# Interface mutations in a minibinder designed against Rpo8

The target is Rpo8, a subunit of the DNA-directed RNA polymerase of Thermoprotei archaea. The site combines an exposed strand edge, a largely hydrophobic surface beside it, and several surrounding loops.

Target sequence: MSIKVGPNNVVYEGVVKNVEKSLIPQVLIVTVESPDIKTTFDIHKMLKNFEVNDRVRITISKVRPNFKEGVDLVMKGYIVSKKVGEGIYKLIISLWGFLLIVESKSDAIYNLFDYMDEIYFKVEVI

Starting 64-residue binder: QEPLNGILIESKEELYKIFAEYSNKEAVEAFFQNVKRLGNKELLDMMAKVLREKGYDVEELLKQ

This is the structural model for those sequences.
């Protein structure tokens, strides 16, 4: 599976592998798995428009992405932490209180974004 | 209850208003404590503003 890296965004595909309850009522924790990338994020149950085993395309972008109104979920946030350890490049993103974690064996996503960069997070079901 | 299909949330205020609208009081209060624990004053101030507008006792939540 390939990751597509542009000057302002990264796009990759994955499969929704898990949806579980958060400690915060009515909030879910979603895990999306891609070959070299694990994406974990919080979402309010009312905003979730995908199910376990759905294929999704994830965009993380410095600029407002195109999206299909009524279909795609797009949220904003900012980079709160960047960590490297044991061959894993980890971005920790706050969607203004919801957590988004991107863990990759490649530094491509990690190198595109800096601390406190504002970003858009888009999830499309494909 | 059906989910909110396909939306763009571009502001902190919009996010917190949606959260408060579609969540029960327990969820709102728990999420507020999570925002407080982040240590980001701008986020906390925005959520406090939204919750005051919704009638929450924000001063009590801040003490917890």
């Amino acid at each position: 599976m390939s990751i597509k890296v542009g000057p302002n965004n990264v796009v990759y595909e994955g499969v929704v592998k898990n949806v579980e309850k958060s400690l915060i009522p009515q909030v879910l924790i979603v895990t999306v798995e891609s070959p070299d990338i694990k994406t974990t994020f919080d979402i309010h149950k009312m905003l979730k428009n995908f199910e376990v085993n759905d294929r999704v395309r994830i965009t993380i972008s410095k600029v407002r992405p195109n999206f299909k109104e009524g279909v795609d979920l797009v949220m904003k946030g900012y980079i709160v932490s960047k960590k490297v350890g044991e061959g894993i490049y980890k971005l920790i993103i706050s969607l203004w209180g919801f957590l988004l974690i991107v863990e990759s064996k490649s530094d491509a996503i990690y190198n595109l974004f800096d601390y406190m960069d504002e970003i858009y997070f888009k999830v499309e079901v494909i | 209850q059906e989910p909110l299909n396909g939306i763009l949330i571009e502001s902190k205020e919009e996010l917190y208003k949606i959260f408060a609208e579609y969540s029960n009081k327990e969820a709102v209060e728990a999420f507020f404590q999570n925002v407080k624990r982040l240590g980001n004053k701008e986020l906390l101030d925005m959520m406090a503003k939204v919750l005051r507008e919704k009638g929450y006792d924000v001063e009590e939540l801040l003490k917890q």

All structures and binding outcomes here are computed predictions about the interface, and none has been tested experimentally.

In the starting model, a short binder strand, Ile7 to Ile9, forms backbone hydrogen bonds with target Asp72, Val74 and Lys76. The binder's first helix lies against target Trp96 and Phe98, its second against Ile24 and Pro25, and its third beside Tyr78. Each round mutates the parent sequence, meaning the best design so far, and is judged against it. Mutations are always in the binder.

## The helical face and the strand edge

Round 1 introduces Ala27→Pro and gives a large predicted loss. Ala27, in the second helix, rests against target Pro25, whereas the variant cannot be placed reliably on the target. Proline lacks a backbone amide hydrogen and may distort the helix where it approaches this target loop.

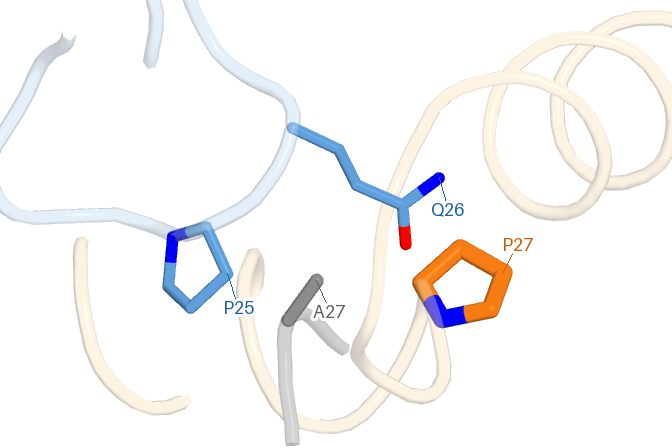
Ala27→Pro is laid onto the earlier design's pose near target Pro25 and Gln26, with the old side chain gray, the new one orange and target residues blue. Here and below, any dashes link polar atoms that lie close in one sampled model; the text goes by what most predictions agree on, which may be fewer bonds.

Round 2 combines Gln1→Ile/Glu10→Gln, and predicted binding is greatly reduced. In the parent sequence, Gln1 touches target Met46, while Glu10, just past the strand, forms a salt bridge with target Arg64 and a hydrogen bond to target Tyr120. The variant has no dependable binding geometry. Removing the charge opposite the arginine is a plausible cause, but the two mutations are not separated.

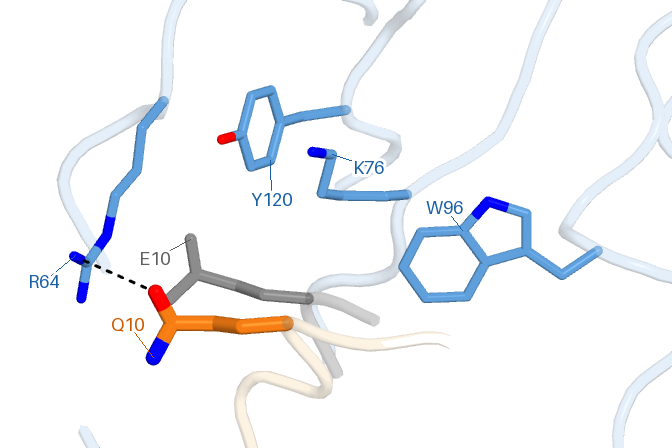
Glu10→Gln is shown with target Arg64, Lys76, Trp96 and Tyr120.

In round 3, Lys12→Arg produces a large predicted loss. Both side chains are positively charged, and both lie against target Trp96 from the first helix. The contacts do not explain the result.

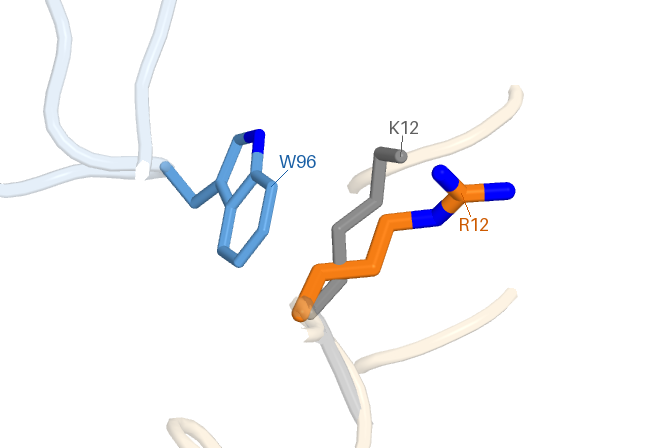
Lys12→Arg appears beside target Trp96.

Round 4 tests Ile9→Glu, which sharply reduces predicted binding. Ile9 pairs through its backbone with target Val74 and Lys76, and the variant's placement is uncertain. Glutamate could make the same backbone bonds, so the likelier difficulty is a charged side chain, less suited to a strand, in nonpolar surroundings.

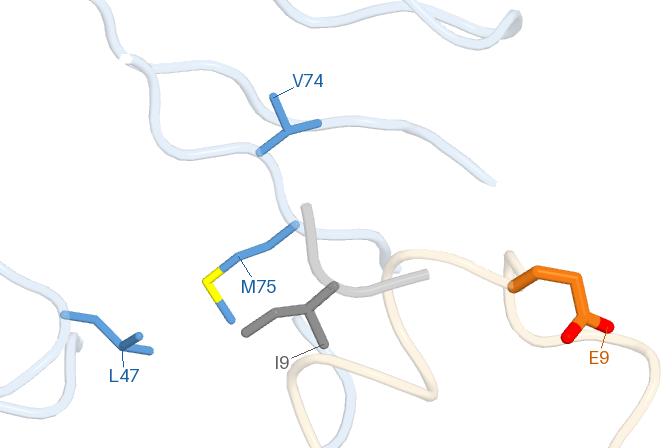
Ile9→Glu is overlaid on the earlier design's pose with target Leu47, Val74 and Met75.

## The N-terminal loop and the surface around target Trp96

With Leu4→Ala/Leu38→Val, round 5 shows a large predicted loss. Binder Leu4 makes a backbone hydrogen bond with target Met46 and leans on target Leu47, while Leu38, in the second helix, only grazes target Ser94 and Gly97. Neither replacement keeps a stable contact. Shortening Leu4 may release the loop from the target, although an effect of Val38 cannot be excluded.

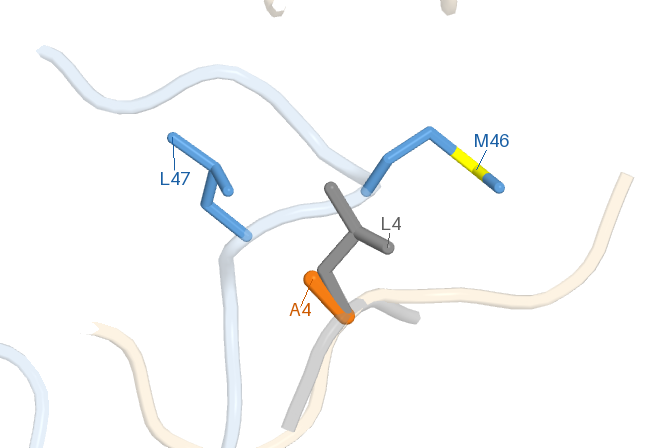
Leu4→Ala is drawn next to target Met46 and Leu47.

Round 6 makes Asn5→Ile, and predicted binding is improved. The asparagine, in the same loop, only brushes target Asn49 and Gly70, whereas isoleucine settles against Asn49. Its branched, nonpolar side chain probably fits this surface more closely. Elsewhere, binder Glu10 shifts its close contact from target Arg64 to Tyr120 while keeping the salt bridge. This variant becomes the parent sequence.

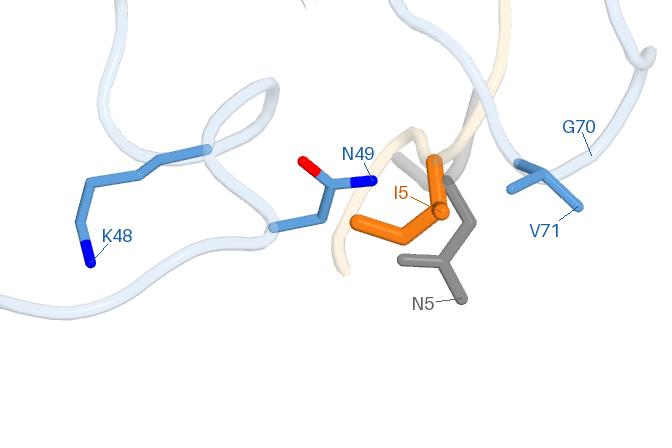
Asn5→Ile is shown among target Lys48, Asn49, Gly70 and Val71.

Tyr16→Pro, in round 7, brings a large predicted loss. Binder Tyr16 both lies against target Trp96 and hydrogen-bonds to its backbone, and no reliable complex emerges for the variant. Proline offers neither the aromatic ring nor the hydroxyl, and may also kink the first helix.

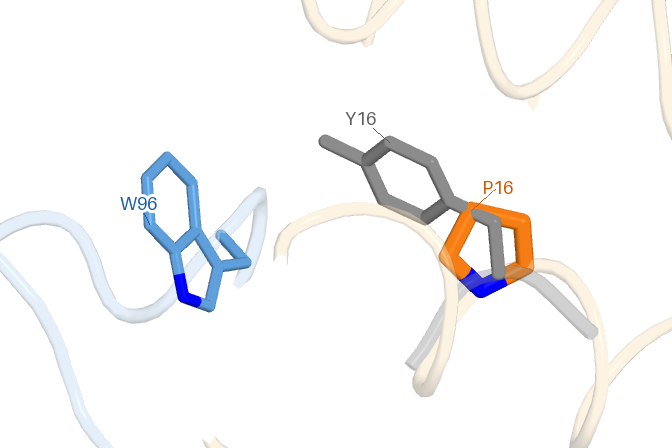
Tyr16→Pro is seen alongside target Trp96.

Round 8 introduces Leu43→Met and yields a predicted gain. In the current parent sequence, this third-helix leucine contacts target Trp96, while methionine reaches both Trp96 and Tyr78. A longer, flexible side chain with a polarizable sulfur suits aromatic neighbours, which may account for the gain. Met43 is carried forward with Ile5.

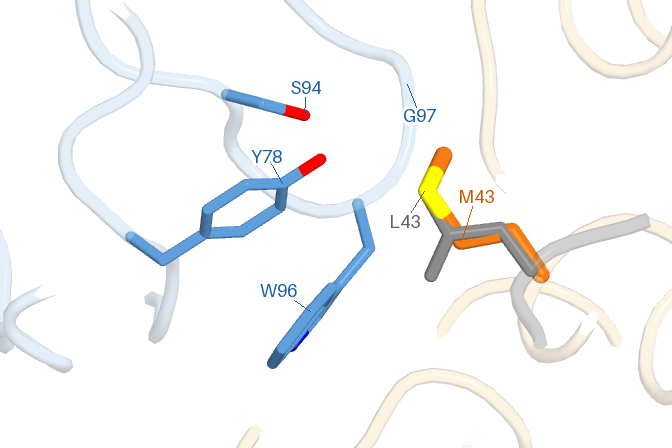
Leu43→Met appears with target Tyr78, Ser94, Trp96 and Gly97.

## The hydrophobic centre and its borders

Round 9 pairs Leu8→Pro/Phe31→Trp, and predicted binding falls steeply. In the binder strand, Pro8 keeps leucine's contacts with target Phe67 and Val74 but loses Tyr120. In the second helix, Trp31 keeps target Ile24 and Phe98 but loses Gly97. Binder Ile7 also gives up its backbone bonds to target Asp72 and Val74 and its contact with Leu47, although the N-terminal loop gains contacts. This suggests that proline disrupts strand pairing, but the bulkier tryptophan may contribute.

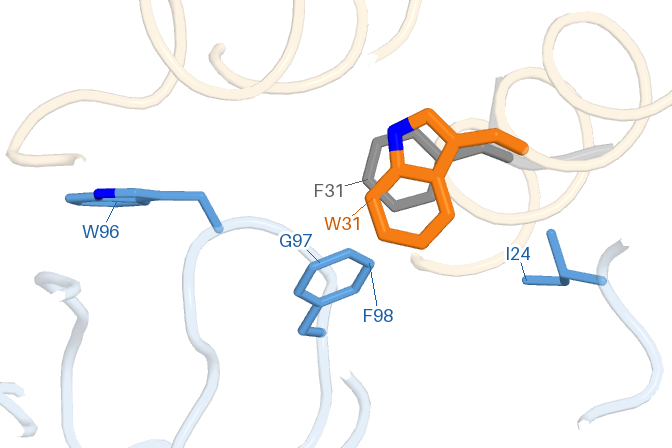
Phe31→Trp is drawn with target Ile24, Trp96, Gly97 and Phe98.

In round 10, Glu10→Gln/Tyr16→Asn gives a large predicted loss. The variant finds no well-defined position on the target. Glutamine cannot form the salt bridge to target Arg64, and asparagine is probably too small to reproduce tyrosine's contacts with target Trp96. Either change, or both, could be responsible.

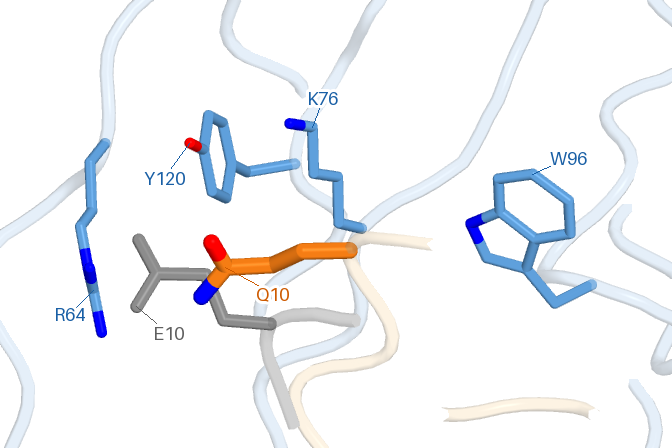
Glu10→Gln is viewed against target Arg64, Lys76, Trp96 and Tyr120.

Round 11 tests Phe31→Leu alone, and predicted binding is strongly reduced. Phenylalanine spans target Ile24, Gly97 and Phe98, while leucine reaches only Phe98. Hydrophobic character alone therefore seems insufficient, and the ring's length and flat shape probably let it bridge these separate target segments.

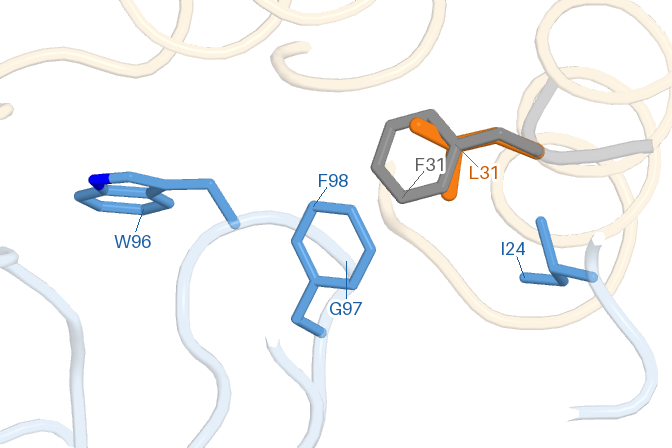
Phe31→Leu is shown near target Ile24, Trp96, Gly97 and Phe98.

Leu15→Phe leaves predicted binding essentially unchanged in round 12. From the first helix, either residue contacts target Met75, Trp96 and Phe98, though the variant loses the contact between binder Ile9 and target Leu47. The site apparently accommodates the ring without net benefit, and the parent sequence keeps Leu15.

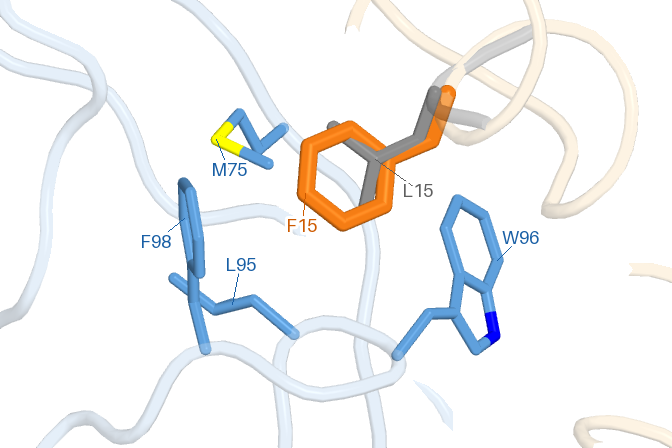
Leu15→Phe sits among target Met75, Leu95, Trp96 and Phe98.

## The second helix and the loop around target Ile24

Round 13 makes Ala27→Met, with a large predicted loss. Alanine now sits against target Pro25 and Gln26, and the methionine variant cannot be positioned with confidence. Methionine is comfortable in helices, so crowding is a likelier cause than helix distortion. Together with the proline result, this suggests a need for a small residue that also favors a helix.

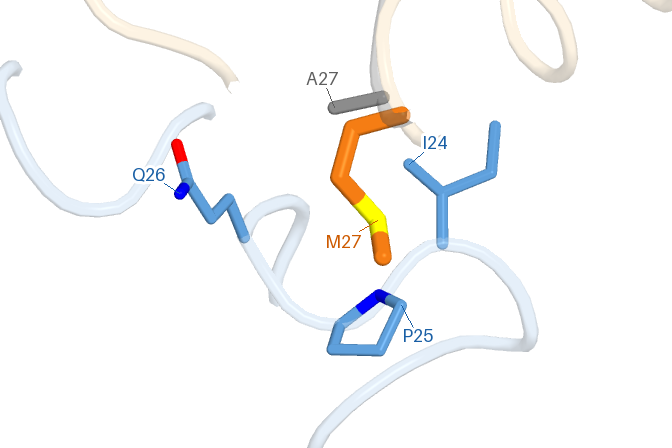
Ala27→Met appears next to target Ile24, Pro25 and Gln26.

For Glu10→Leu/Ala30→Asn in round 14, predicted binding is greatly reduced. The parent sequence uses Glu10 to engage target Arg64 and Tyr120, and Ala30 to touch target Ile24, whereas the variant has no trustworthy bound arrangement. Leucine cannot make glutamate's polar bonds, and asparagine puts a larger, polar group beside a nonpolar one. Their separate effects remain unknown.

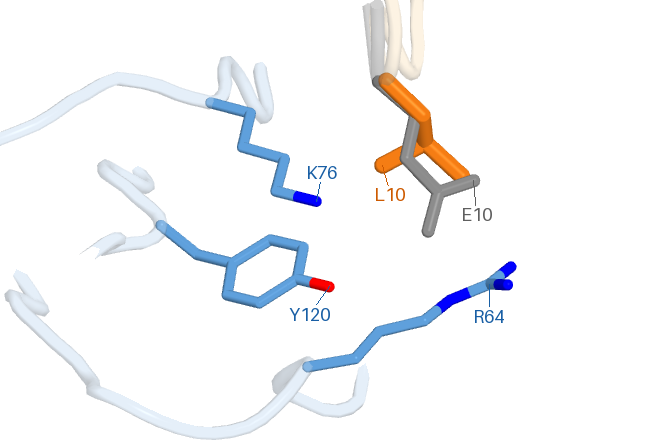
Glu10→Leu is drawn with target Arg64, Lys76 and Tyr120.

Round 15 combines Ile5→Met/Asn34→Met and results in a predicted loss. Met5 only skims target Asn49 and Gly70, giving up isoleucine's closer fit. Met34, in the second helix, keeps asparagine's contact with target Ile24 and adds Gly97. In the binder strand, Leu8 gains target Arg64 while Ile9 loses target Leu47. The looser loop contact may outweigh the additions, but neither mutation is isolated.

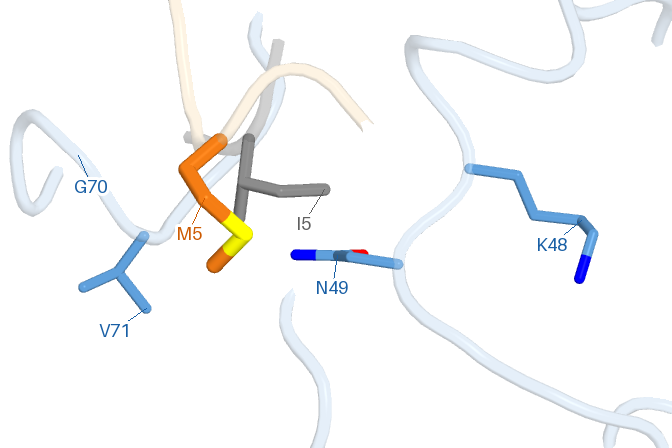
Ile5→Met is shown beside target Lys48, Asn49, Gly70 and Val71.

Round 16 combines Tyr22→Arg/Asn34→Arg, and predicted binding is improved. At the end of the first helix, Tyr22 contacts target Met46 and bonds through its backbone to target Gln26, whereas Arg22 makes only marginal contact. Arg34 retains target Ile24 and adds a salt bridge with target Asp42 and a hydrogen bond to the backbone of target Gly97. Binder Leu8 also gains target Arg64, and binder Glu10 gains contact with target Lys76 and a backbone hydrogen bond to target Trp96. The new polar bonds of Arg34 are a plausible source of the gain, although this round cannot apportion it. Both mutations enter the parent sequence.

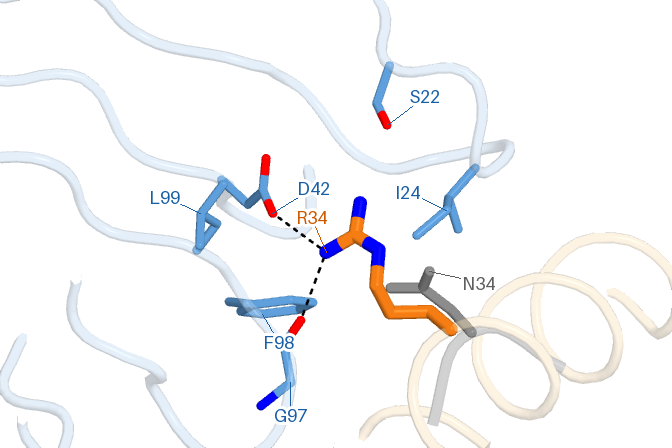
Asn34→Arg is shown with target Ser22, Ile24, Asp42, Gly97, Phe98 and Leu99.

In round 17, Arg34→Met reduces predicted binding. Methionine touches target Ile24 and Gly97 but makes neither the salt bridge nor the hydrogen bond. Binder Glu10 loses its newly gained contacts and Phe31 loses target Gly97, while Ile9 gains target Met75. Because binder Arg22 is unchanged, the comparison isolates position 34 and suggests that arginine's charged tip supplies something a long nonpolar chain cannot.

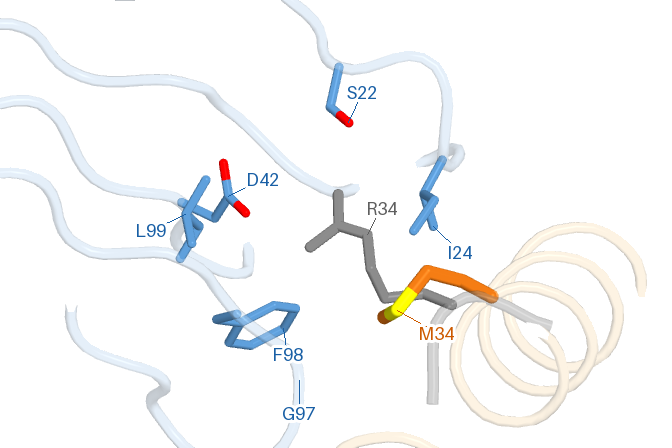
Arg34→Met appears among target Ser22, Ile24, Asp42, Gly97, Phe98 and Leu99.

## The strand beside target Leu47 and Val74

Ile9→Tyr, in round 18, causes a large predicted loss. Isoleucine contacts target Leu47 and pairs with the backbone of target Val74 and Lys76, whereas tyrosine only grazes target Lys76 and Trp96. Binder Leu4 and Ile7 lose their backbone bonds to target Met46 and Asp72, respectively, and binder Gly6 pairs with that aspartate instead. The large ring seems to push the strand out of its alignment.

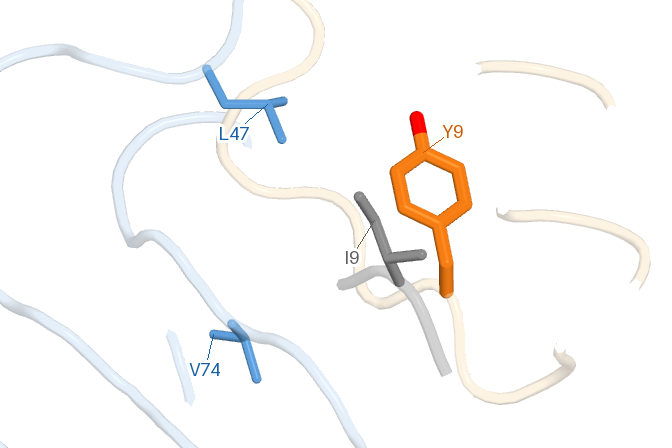
Ile9→Tyr is drawn beside target Leu47 and Val74.

Round 19 tests Ile9→Val, and predicted binding stays about level. Valine loses the contact with target Leu47 but preserves the backbone bonds to target Val74 and Lys76. Compared with glutamate and tyrosine, this suggests that a compact, nonpolar, strand-favoring residue matters more than that particular side-chain contact. The parent sequence retains Ile9.

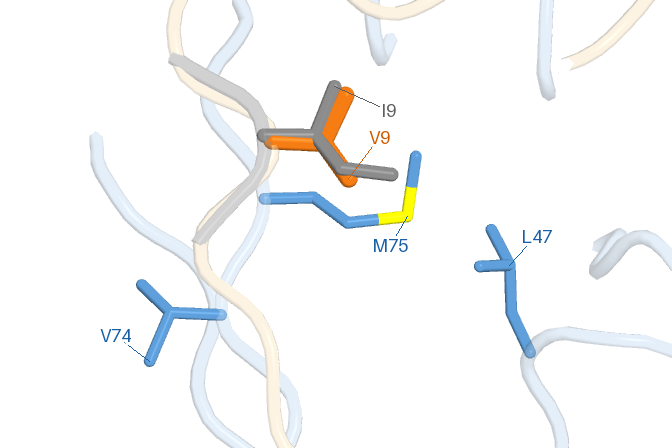
Ile9→Val is seen with target Leu47, Val74 and Met75.

## The interface as a whole

The best design is the one from round 16, carrying Asn5→Ile/Tyr22→Arg/Asn34→Arg/Leu43→Met. It shows a large predicted gain over the starting binder, and its interface is modelled with confidence.

Final binder sequence: QEPLIGILIESKEELYKIFAERSNKEAVEAFFQRVKRLGNKEMLDMMAKVLREKGYDVEELLKQ

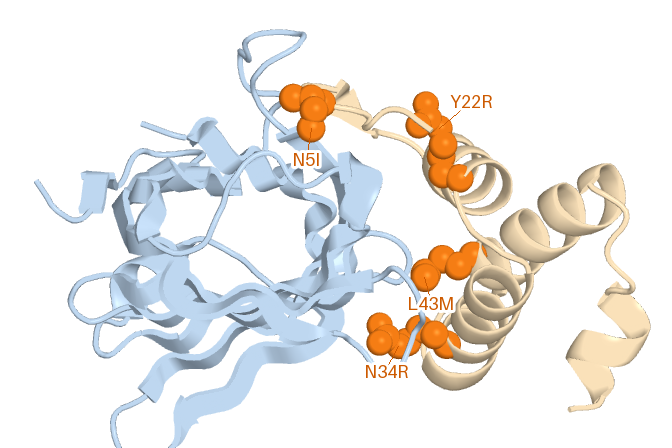
The whole final complex has the target in pale blue and the binder in pale orange, with side chains that differ from the start as orange spheres.

The predictions favor a binder whose residues 7 to 9 pair with the target backbone at Asp72, Val74 and Lys76, with isoleucine or valine at position 9. Ahead of this strand, they favor Ile5 against target Asn49. Binder Leu4, Leu8 and Glu10, the last facing target Arg64, also appear worth keeping, although each is changed only alongside another mutation.

On the helices, the predictions favor nonpolar side chains fitted around target Trp96 and Phe98: leucine or phenylalanine at binder position 15, tyrosine at 16, phenylalanine at 31, and methionine at 43, which also reaches target Tyr78. Alanine suits position 27, close to target Pro25, and arginine suits position 34, where it reaches target Asp42 and Gly97. Lysine is preferred to arginine at position 12 for reasons the contacts do not reveal, and binder Arg22 has no demonstrated benefit of its own.

The predictions disfavor proline in the contacting helices and probably in the strand, an acidic or bulky aromatic residue at binder position 9, a long side chain at 27, and loss of the ring at 31 or the charged group at 34.